A binder for this Streptomyces ferredoxin has to cover a surface of mixed chemistry. Small hydrophobic patches lie beside glycine-rich loops with exposed backbone, and acidic side chains border the site. Burying the nonpolar groups is favorable, but any polar group covered along with them gives up water and needs a partner in return.

The target sequence is: MRVTVDSEQCVGAGQCVLNAPEVFDQDDDGVVVLLRAEPDERDHEAVRTAGDLCPSASVVLQED

The starting binder, a 94-residue minibinder, is: DEEREKELIKRLKEAYKRAFEEVEELKKKKIPNKKIRRRLYAIIMNKAALKAAKEIRKSGEFSEELVKKLKLIERFHRKSVRRNKRVLKELLNQ

In silico complex, binder last:
């Protein structure tokens, strides 16, 4: 699994950090920051949830 | 509890749908200051999530674990709303 983020589309909802704190963070402006572009398998479900809940489609997943 | 977690996700998506429509209408006003726009969007989205989480928690009896999770979600969003409102006030006073 490979993850990318679009910080320009991010509206600061915070669901990515809430659901997958090992993979995502927020900067001082509340905009998503990607910590790991290739998350560990144990985090895959959390990352899928974060992407599903992202209201602006700022989290994009590529499933290998 | 897995079914209850799916219900939480469903309700959050519904709240976000309505809130994001409000954000899209706000984007049409083309507010020039990017920092101000971002704070307004974050306030709208986090208030919606906070309200949804509170309504779910108060709507019925849930496991102690799920109630604890809902309270953490509420705290996160409440802190976000307060922080963004504080920063917005500072930006407007410049």
């Amino acid at each position: 699994m490979r993850v990318t983020v679009d910080s320009e589309q991010c509206v600061g909802a915070g669901q990515c950090v809430l659901n997958a704190p090992e993979v995502f963070d927020q900067d001082d402006d509340g905009v998503v920051v990607l910590l790991r572009a290739e998350p560990d398998e144990r985090d895959h479900e959390a990352v899928r949830t974060a992407g599903d809940l992202c209201p602006s489609a700022s989290v994009v997943l590529q499933e290998d | 509890d897995e079914e209850r977690e799916k219900e939480l996700i469903k309700r959050l998506k519904e709240a976000y749908k309505r809130a994001f429509e409000e954000v899209e209408e706000l984007k049409k006003k083309k507010i020039p200051n990017k920092k101000i726009r971002r704070r307004l969007y974050a306030i709208i989205m986090n208030k919606a999530a906070l309200k949804a989480a509170k309504e779910i928690r108060k709507s019925g009896e849930f496991s102690e674990e799920l109630v604890k999770k809902l309270k953490l979600i509420e705290r996160f969003h409440r802190k976000s709303v307060r922080r963004n409102k504080r920063v917005l006030k500072e930006l407007l006073n410049q």

Three binder helices meet the target. The first lies against target Asp52, Leu53 and Pro55, the second crosses the loops bearing Val11 and Asp29, and the third reaches Gln15 and Leu18. All structures and effects described here come from computation, and none has been measured. Edits always refer to the binder, and each variant is compared with the parent sequence, the best design up to that point.

The predicted outcome of L12F, Y16K, A42S and F76T is a less stable complex. In the parent, binder Leu12 rests on target Leu53, Tyr16 covers Ala13 and Pro55 while hydrogen bonding to Gln15, and Phe76 lies on Gly14 and Leu18. Binder Ala42 shares a backbone hydrogen bond with target Val11. The variant has no reliable pose; losing both aromatic rings is a plausible cause, though the edits cannot be separated.

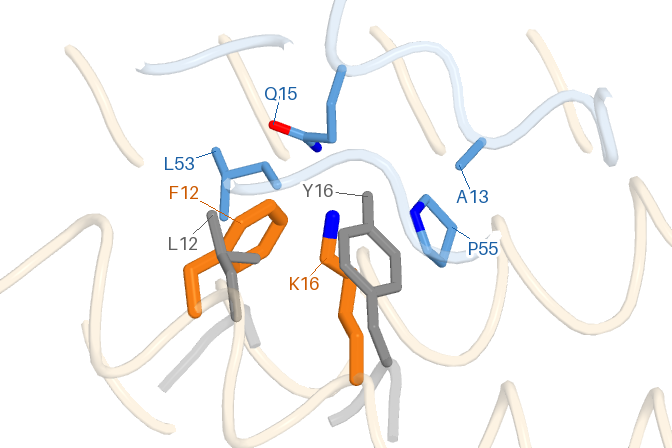
Y16K and L12F, overlaid on the parent's pose near target Ala13, Gln15, Leu53 and Pro55, with old side chains gray, new ones orange and target residues blue. These views use one predicted model apiece and draw its polar contacts as dashes; only those that persist from model to model count as bonds in the text.

With K13E, F20L and F76I, predicted binding deteriorates. Binder Lys13 forms a salt bridge with target Asp52, so glutamate would turn attraction into repulsion. The other edits shrink the rings that cover target Val11, Pro55 and Ser56 (Phe20) and Gly14 and Leu18 (Phe76). No dependable arrangement emerges to show which matters most.

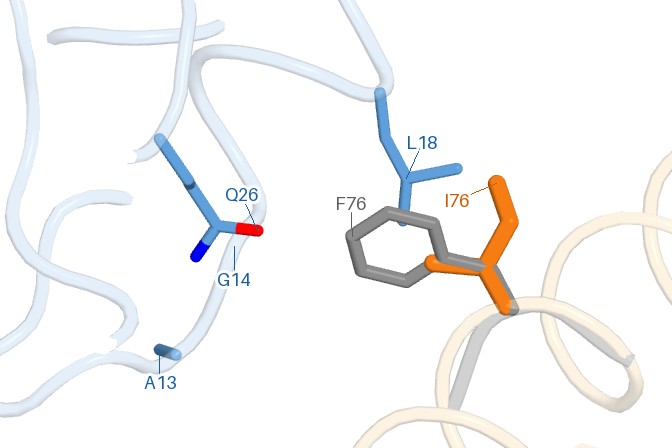
F76I, overlaid on the parent's pose near target Ala13, Gly14, Leu18 and Gln26.

Owing to L12F, R38E and Y41L, the modelled complex weakens. Binder Arg38 pairs with target Glu8, hydrogen bonds to the backbone of Ser7 and Cys10, and lies against Val31. Glutamate can neither donate those bonds nor complement that charge. The variant also alters the residues covering target Leu53 and Val11, and its placement is uncertain, so Arg38 is only one suspect.

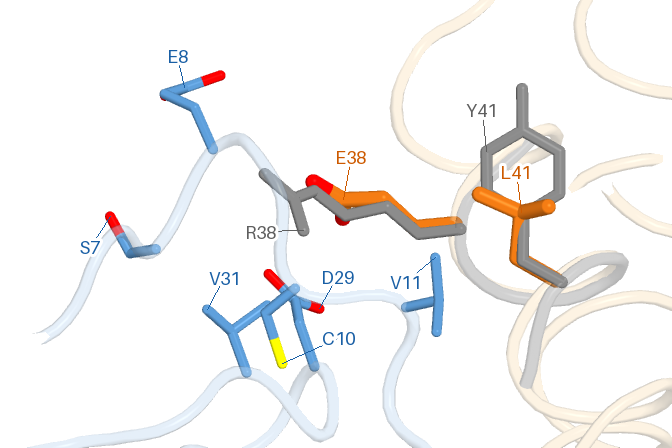
R38E and Y41L, overlaid on the parent's pose near target Glu8, Cys10, Val11 and Val31.

A binder with A49Y, H77L and R83Y is predicted to be weaker than the parent. Binder His77 hydrogen bonds to target Gln15, and Arg83 to the backbone of Asp28, while the small Ala49 only grazes Gln15. A tyrosine at 49 might crowd the interface, but the variant does not settle into a pose that could confirm this.

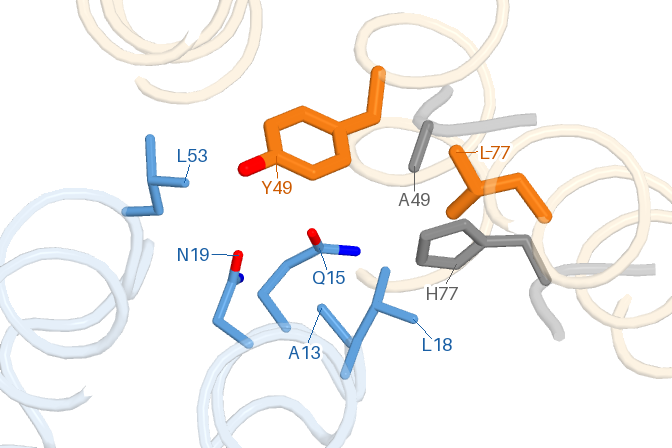
A49Y and H77L beside target Gln15, Leu18 and Leu53.

The variant K13W, V23L, H77A and R83F has decreased predicted affinity. It removes the side chains that make polar contacts with target Asp52, Gln15 and Asp28, and enlarges binder Val23 at the edge of target Val11. Its new contacts cannot be assigned, although giving up positive charges beside an acidic surface is a reasonable explanation.

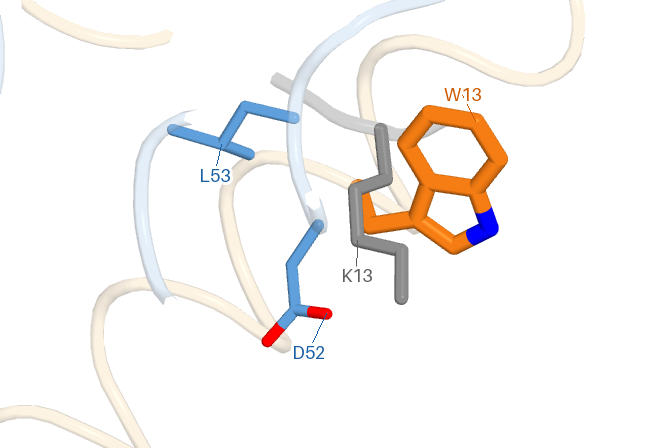
K13W beside target Asp52 and Leu53.

Within the binder, K17E leaves predicted affinity about the same. Neither lysine nor glutamate at this first-helix position keeps a contact with the target, which probably explains why a full charge reversal is tolerated. The starting design remains the parent.

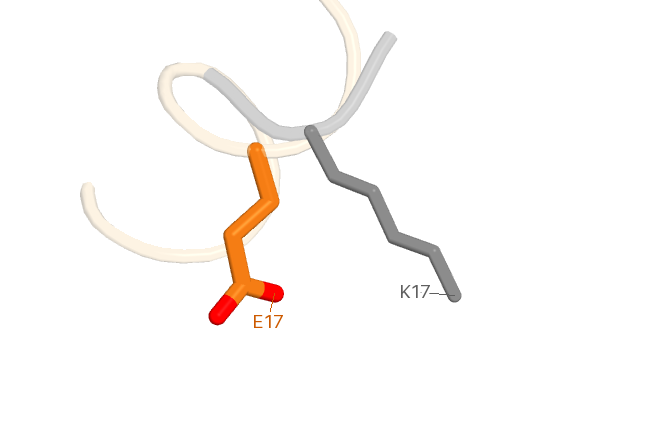
K17E, with no target residue close enough to be drawn.

The predicted outcome of M45F, L50Y, I73M and H77L is a much more stable complex. Binder Phe45 covers target Val11 and Pro55 as methionine did, though no longer Ala13, and its rigid ring may suit this nonpolar patch. Met73 retains the contact with target Leu18, Leu77 gives up the hydrogen bond to Gln15, and position 50 stays out of contact.

The first helix adjusts as well. Binder Tyr16 leaves target Ala13, trades its hydrogen bond to Gln15 for one to the Leu53 backbone, and leans on Leu53. Binder Ile9 gains target Thr49, while Lys13 loses its salt bridge. The gain belongs to the edits as a group, and all four pass into the new parent sequence.

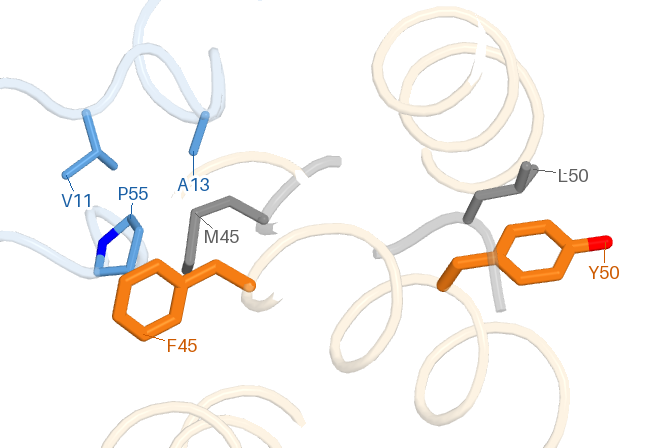
M45F and L50Y, shown with target Val11, Ala13 and Pro55.

With I9M, K13E, A42L and F76N, predicted binding deteriorates sharply, and no credible pose remains. Binder Ala42 sits at the target loop from Val11 to Ala13, where leucine may not fit. The other edits change the residue covering target Thr49 and Leu53, put an acid beside Asp52, and offer Leu18 a polar amide in place of a ring. Any of these could contribute.

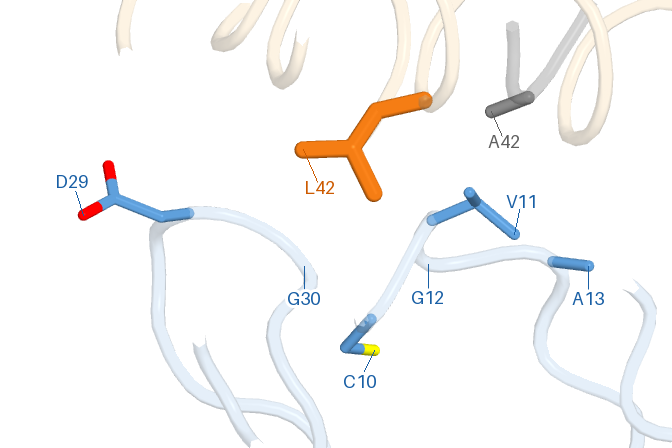
A42L beside target Val11, Gly12, Ala13 and Asp29.

Owing to R38Y alone, the modelled complex weakens greatly. In this parent, binder Arg38 lies against target Val11 and Val31, with acidic residues nearby. The tyrosine variant cannot be placed reliably, which suggests that a broad, neutral ring is a poor substitute for a flexible, charged chain here.

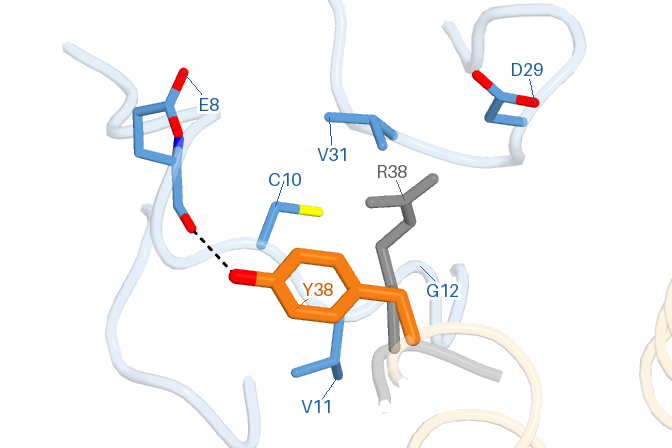
R38Y beside target Glu8, Val11, Asp29 and Val31.

A binder with K13R, K17E and F62Y is predicted to be stronger than the parent. Like lysine, binder Arg13 lies against target Asp52, but it adds a hydrogen bond to that residue's backbone, and Ile9 now reaches Asp52 too. Positions 17 and 62 make no lasting contact, and K17E was neutral earlier. Arginine is therefore the likeliest contributor, although it is not tested alone. All three edits are carried forward.

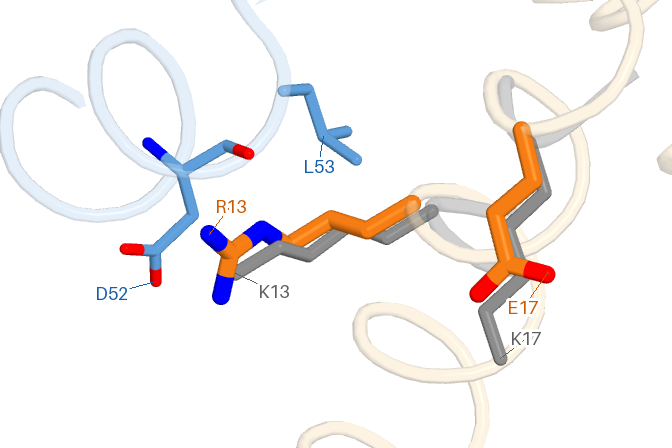
K13R and K17E, shown with target Asp52 and Leu53.

The variant F20L, R39L and L77V has greatly decreased predicted affinity. Binder Phe20 covers target Pro55, while Arg39 lies along Asp29 and hydrogen bonds to the Asp28 backbone. Neither replacement leucine holds on to the target. Val77, like Leu77, only brushes target Gln15. Binder Arg83 picks up a bond to the Asp28 backbone, which apparently does not compensate.

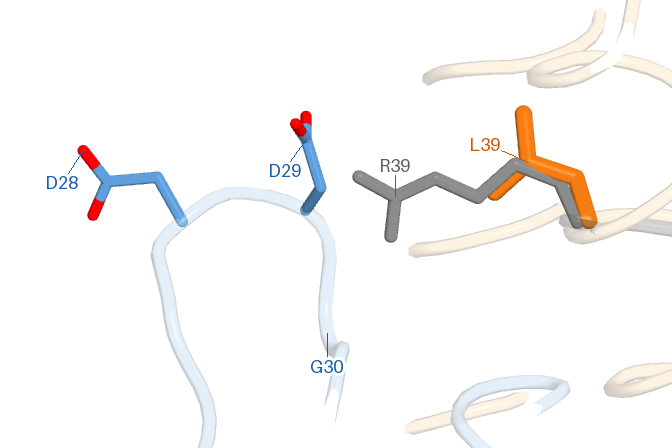
R39L beside target Asp28, Asp29 and Gly30.

Within the binder, R38M decreases predicted affinity. Methionine preserves the packing against target Val11 and Val31, and binder Arg39 and Arg83 even gain hydrogen bonds to the backbone of Asp29 and Asp28, respectively. Together with R38Y, this suggests that nonpolar contact is only part of the role of Arg38, and that its charge also matters near target Glu8 and Asp29.

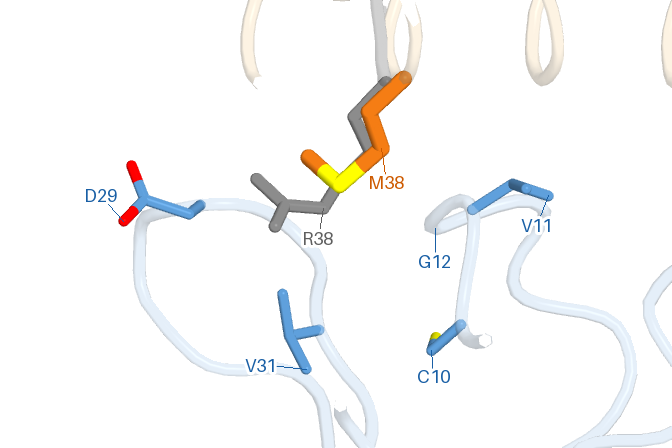
R38M beside target Val11, Asp29 and Val31.

The predicted outcome of S80H is a less stable complex. Binder Ser80 scarcely reaches target Ala13, whereas histidine presses against it and hydrogen bonds to Gln26. The added contacts do not explain the loss. Crowding or the cost of burying a polar ring might, and either way more contact need not mean a better design.

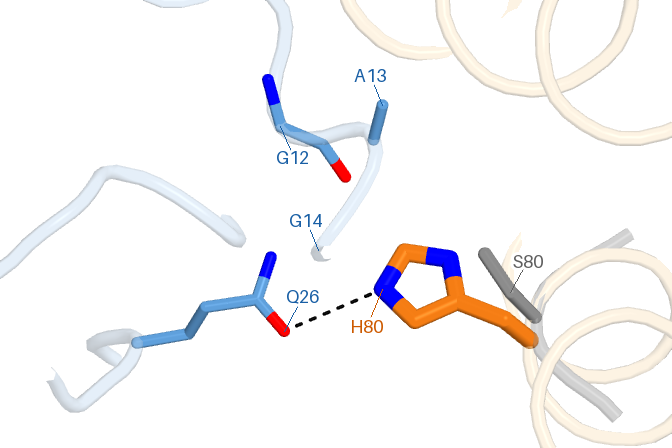
S80H beside target Ala13, Gly14 and Gln26.

With F45A, A49P and M73Q, predicted binding deteriorates severely. Alanine removes the ring covering target Val11 and Pro55, and glutamine puts a polar group against Leu18. Proline, which lacks a backbone amide hydrogen, may distort the binder's second helix near target Gln15. With no trustworthy pose, these costs cannot be ranked.

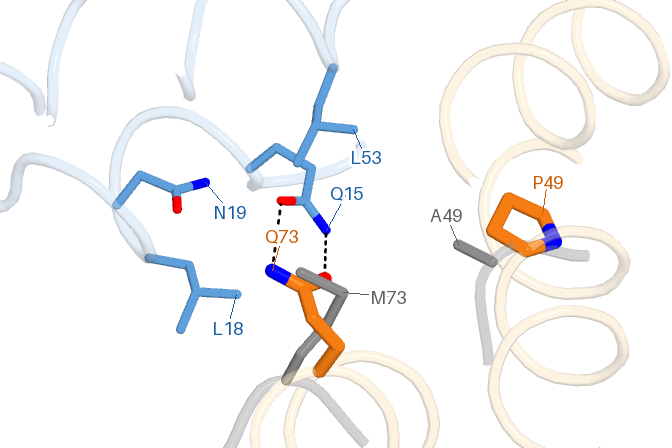
M73Q and A49P beside target Gln15, Leu18 and Leu53.

Owing to D1S, the modelled complex strengthens. Neither aspartate nor serine at the binder's amino terminus makes a steady contact, so direct interactions do not account for the gain. Less repulsion from the acidic target is one possibility, since neighboring binder Glu2 lies close to target Glu45. Ser1 joins the parent sequence.

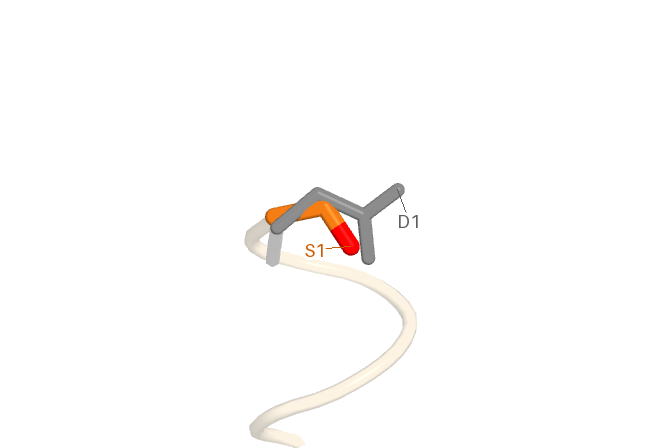
D1S, with no target residue near enough to be shown.

A binder with L77I is predicted to be weaker than the parent. Both isomers make only glancing contact with target Gln15, so the contacts offer no explanation. Isoleucine branches closer to the backbone and may sit less comfortably in the third helix.

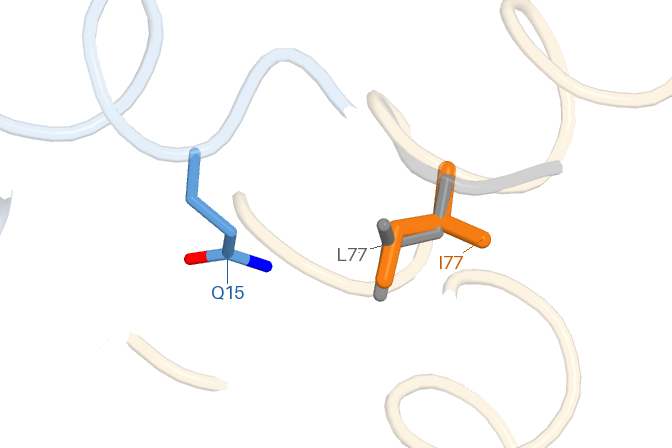
L77I beside target Gln15.

The variant R13D, R38V and L77A has much lower predicted affinity. Binder Asp13 loses the hydrogen bond to target Asp52 and brings a like charge toward it. Val38 only skims target Val11 and Val31, and Ala77 no longer reaches Gln15. Binder Ile9 and Leu12 also lose contact with target Asp52 and Leu53, respectively, while Tyr16 gains Gln15 and Phe20 gains Val11 and Ser56. The first helix appears to shift away from its hold near Leu53.

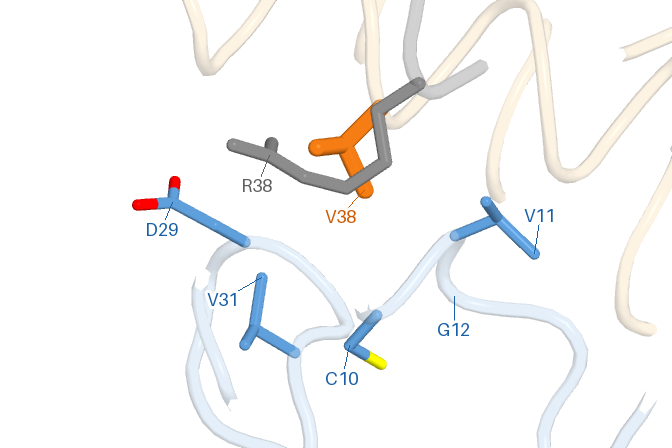
R38V beside target Val11, Gly12, Asp29 and Val31.

Within the binder, R38Y, A42M and R83K together greatly decrease predicted affinity and leave the pose unresolved. Methionine adds bulk at the target's Val11 loop, and lysine replaces an arginine at the fringe of Asp28. Since R38Y was already very costly by itself, this variant shows only that the other edits do not rescue it.

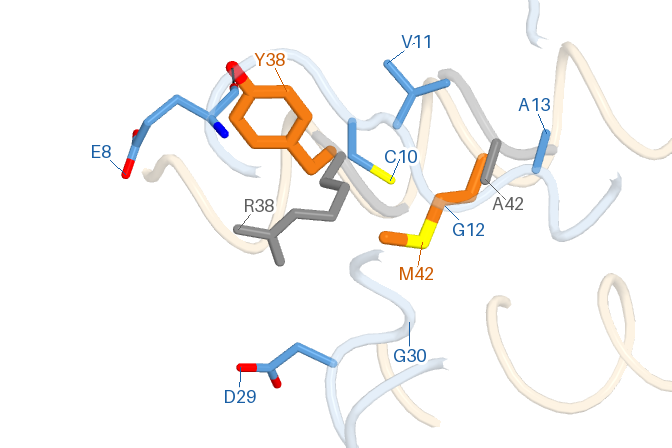
R38Y and A42M beside target Glu8, Val11, Gly12 and Asp29.

The predicted outcome of L12K is a far less stable complex, with no well-defined pose. In the parent, binder Leu12 packs against target Leu53. Lysine would place a charge in that hydrophobic contact, so positive charge seems unhelpful in such a spot even on an acidic target.

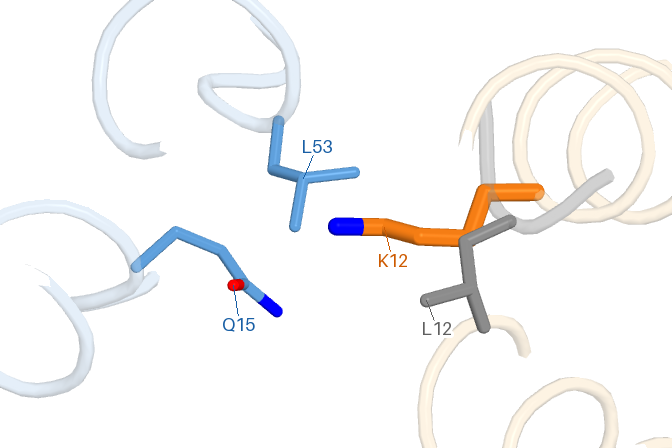
L12K, overlaid on the parent's pose near target Gln15 and Leu53.

The best design overall carries D1S, K13R, K17E, M45F, L50Y, F62Y, I73M and H77L. It is predicted to bind far better than the starting design, and its interface is modelled with confidence.

Its sequence is: SEEREKELIKRLREAYERAFEEVEELKKKKIPNKKIRRRLYAIIFNKAAYKAAKEIRKSGEYSEELVKKLKLMERFLRKSVRRNKRVLKELLNQ

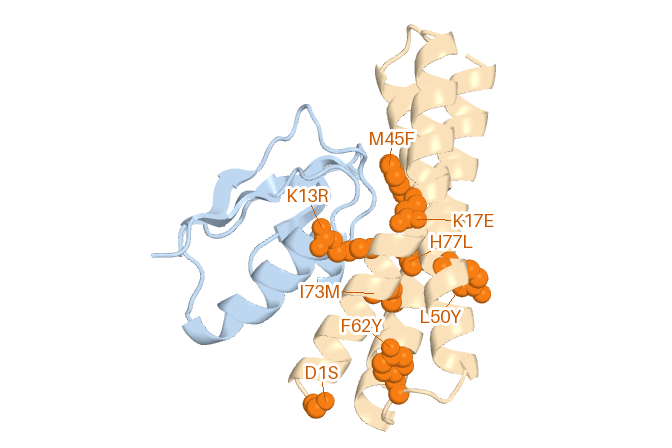
The whole final complex, with the target pale blue, the binder pale orange and side chains that differ from the start as orange spheres.

For this target, the predictions favor hydrophobic cover over each nonpolar patch. Binder Ile9, Leu12 and Tyr16 surround target Leu53, with the tyrosine also bonding to its backbone. The rings of binder Phe20, Tyr41 and Phe45 cover target Pro55 and Val11, while Met73 and Phe76 meet Leu18. Among these positions, only Leu12 is tested by a single edit; support for the rest comes from the modelled contacts and grouped edits.

Around those patches, the predictions favor long, positively charged side chains. Binder Arg38, the best supported, lies on target Val11 and Val31, Arg13 engages Asp52, and Arg39 engages Asp28 and Asp29. Binder Lys34 and Lys35 form salt bridges with target Glu8 and Asp29, and Asn46 hydrogen bonds to the Ala13 backbone. Serine is preferred to aspartate at binder position 1, and leucine to isoleucine at 77.

The changes to avoid are lysine at binder position 12, a neutral replacement for Arg38 and histidine at 80. On the weaker evidence of grouped edits, the predictions also disfavor an acid at 13, smaller residues in place of the interface rings, and added bulk at 42 or 49, where the best design keeps alanine.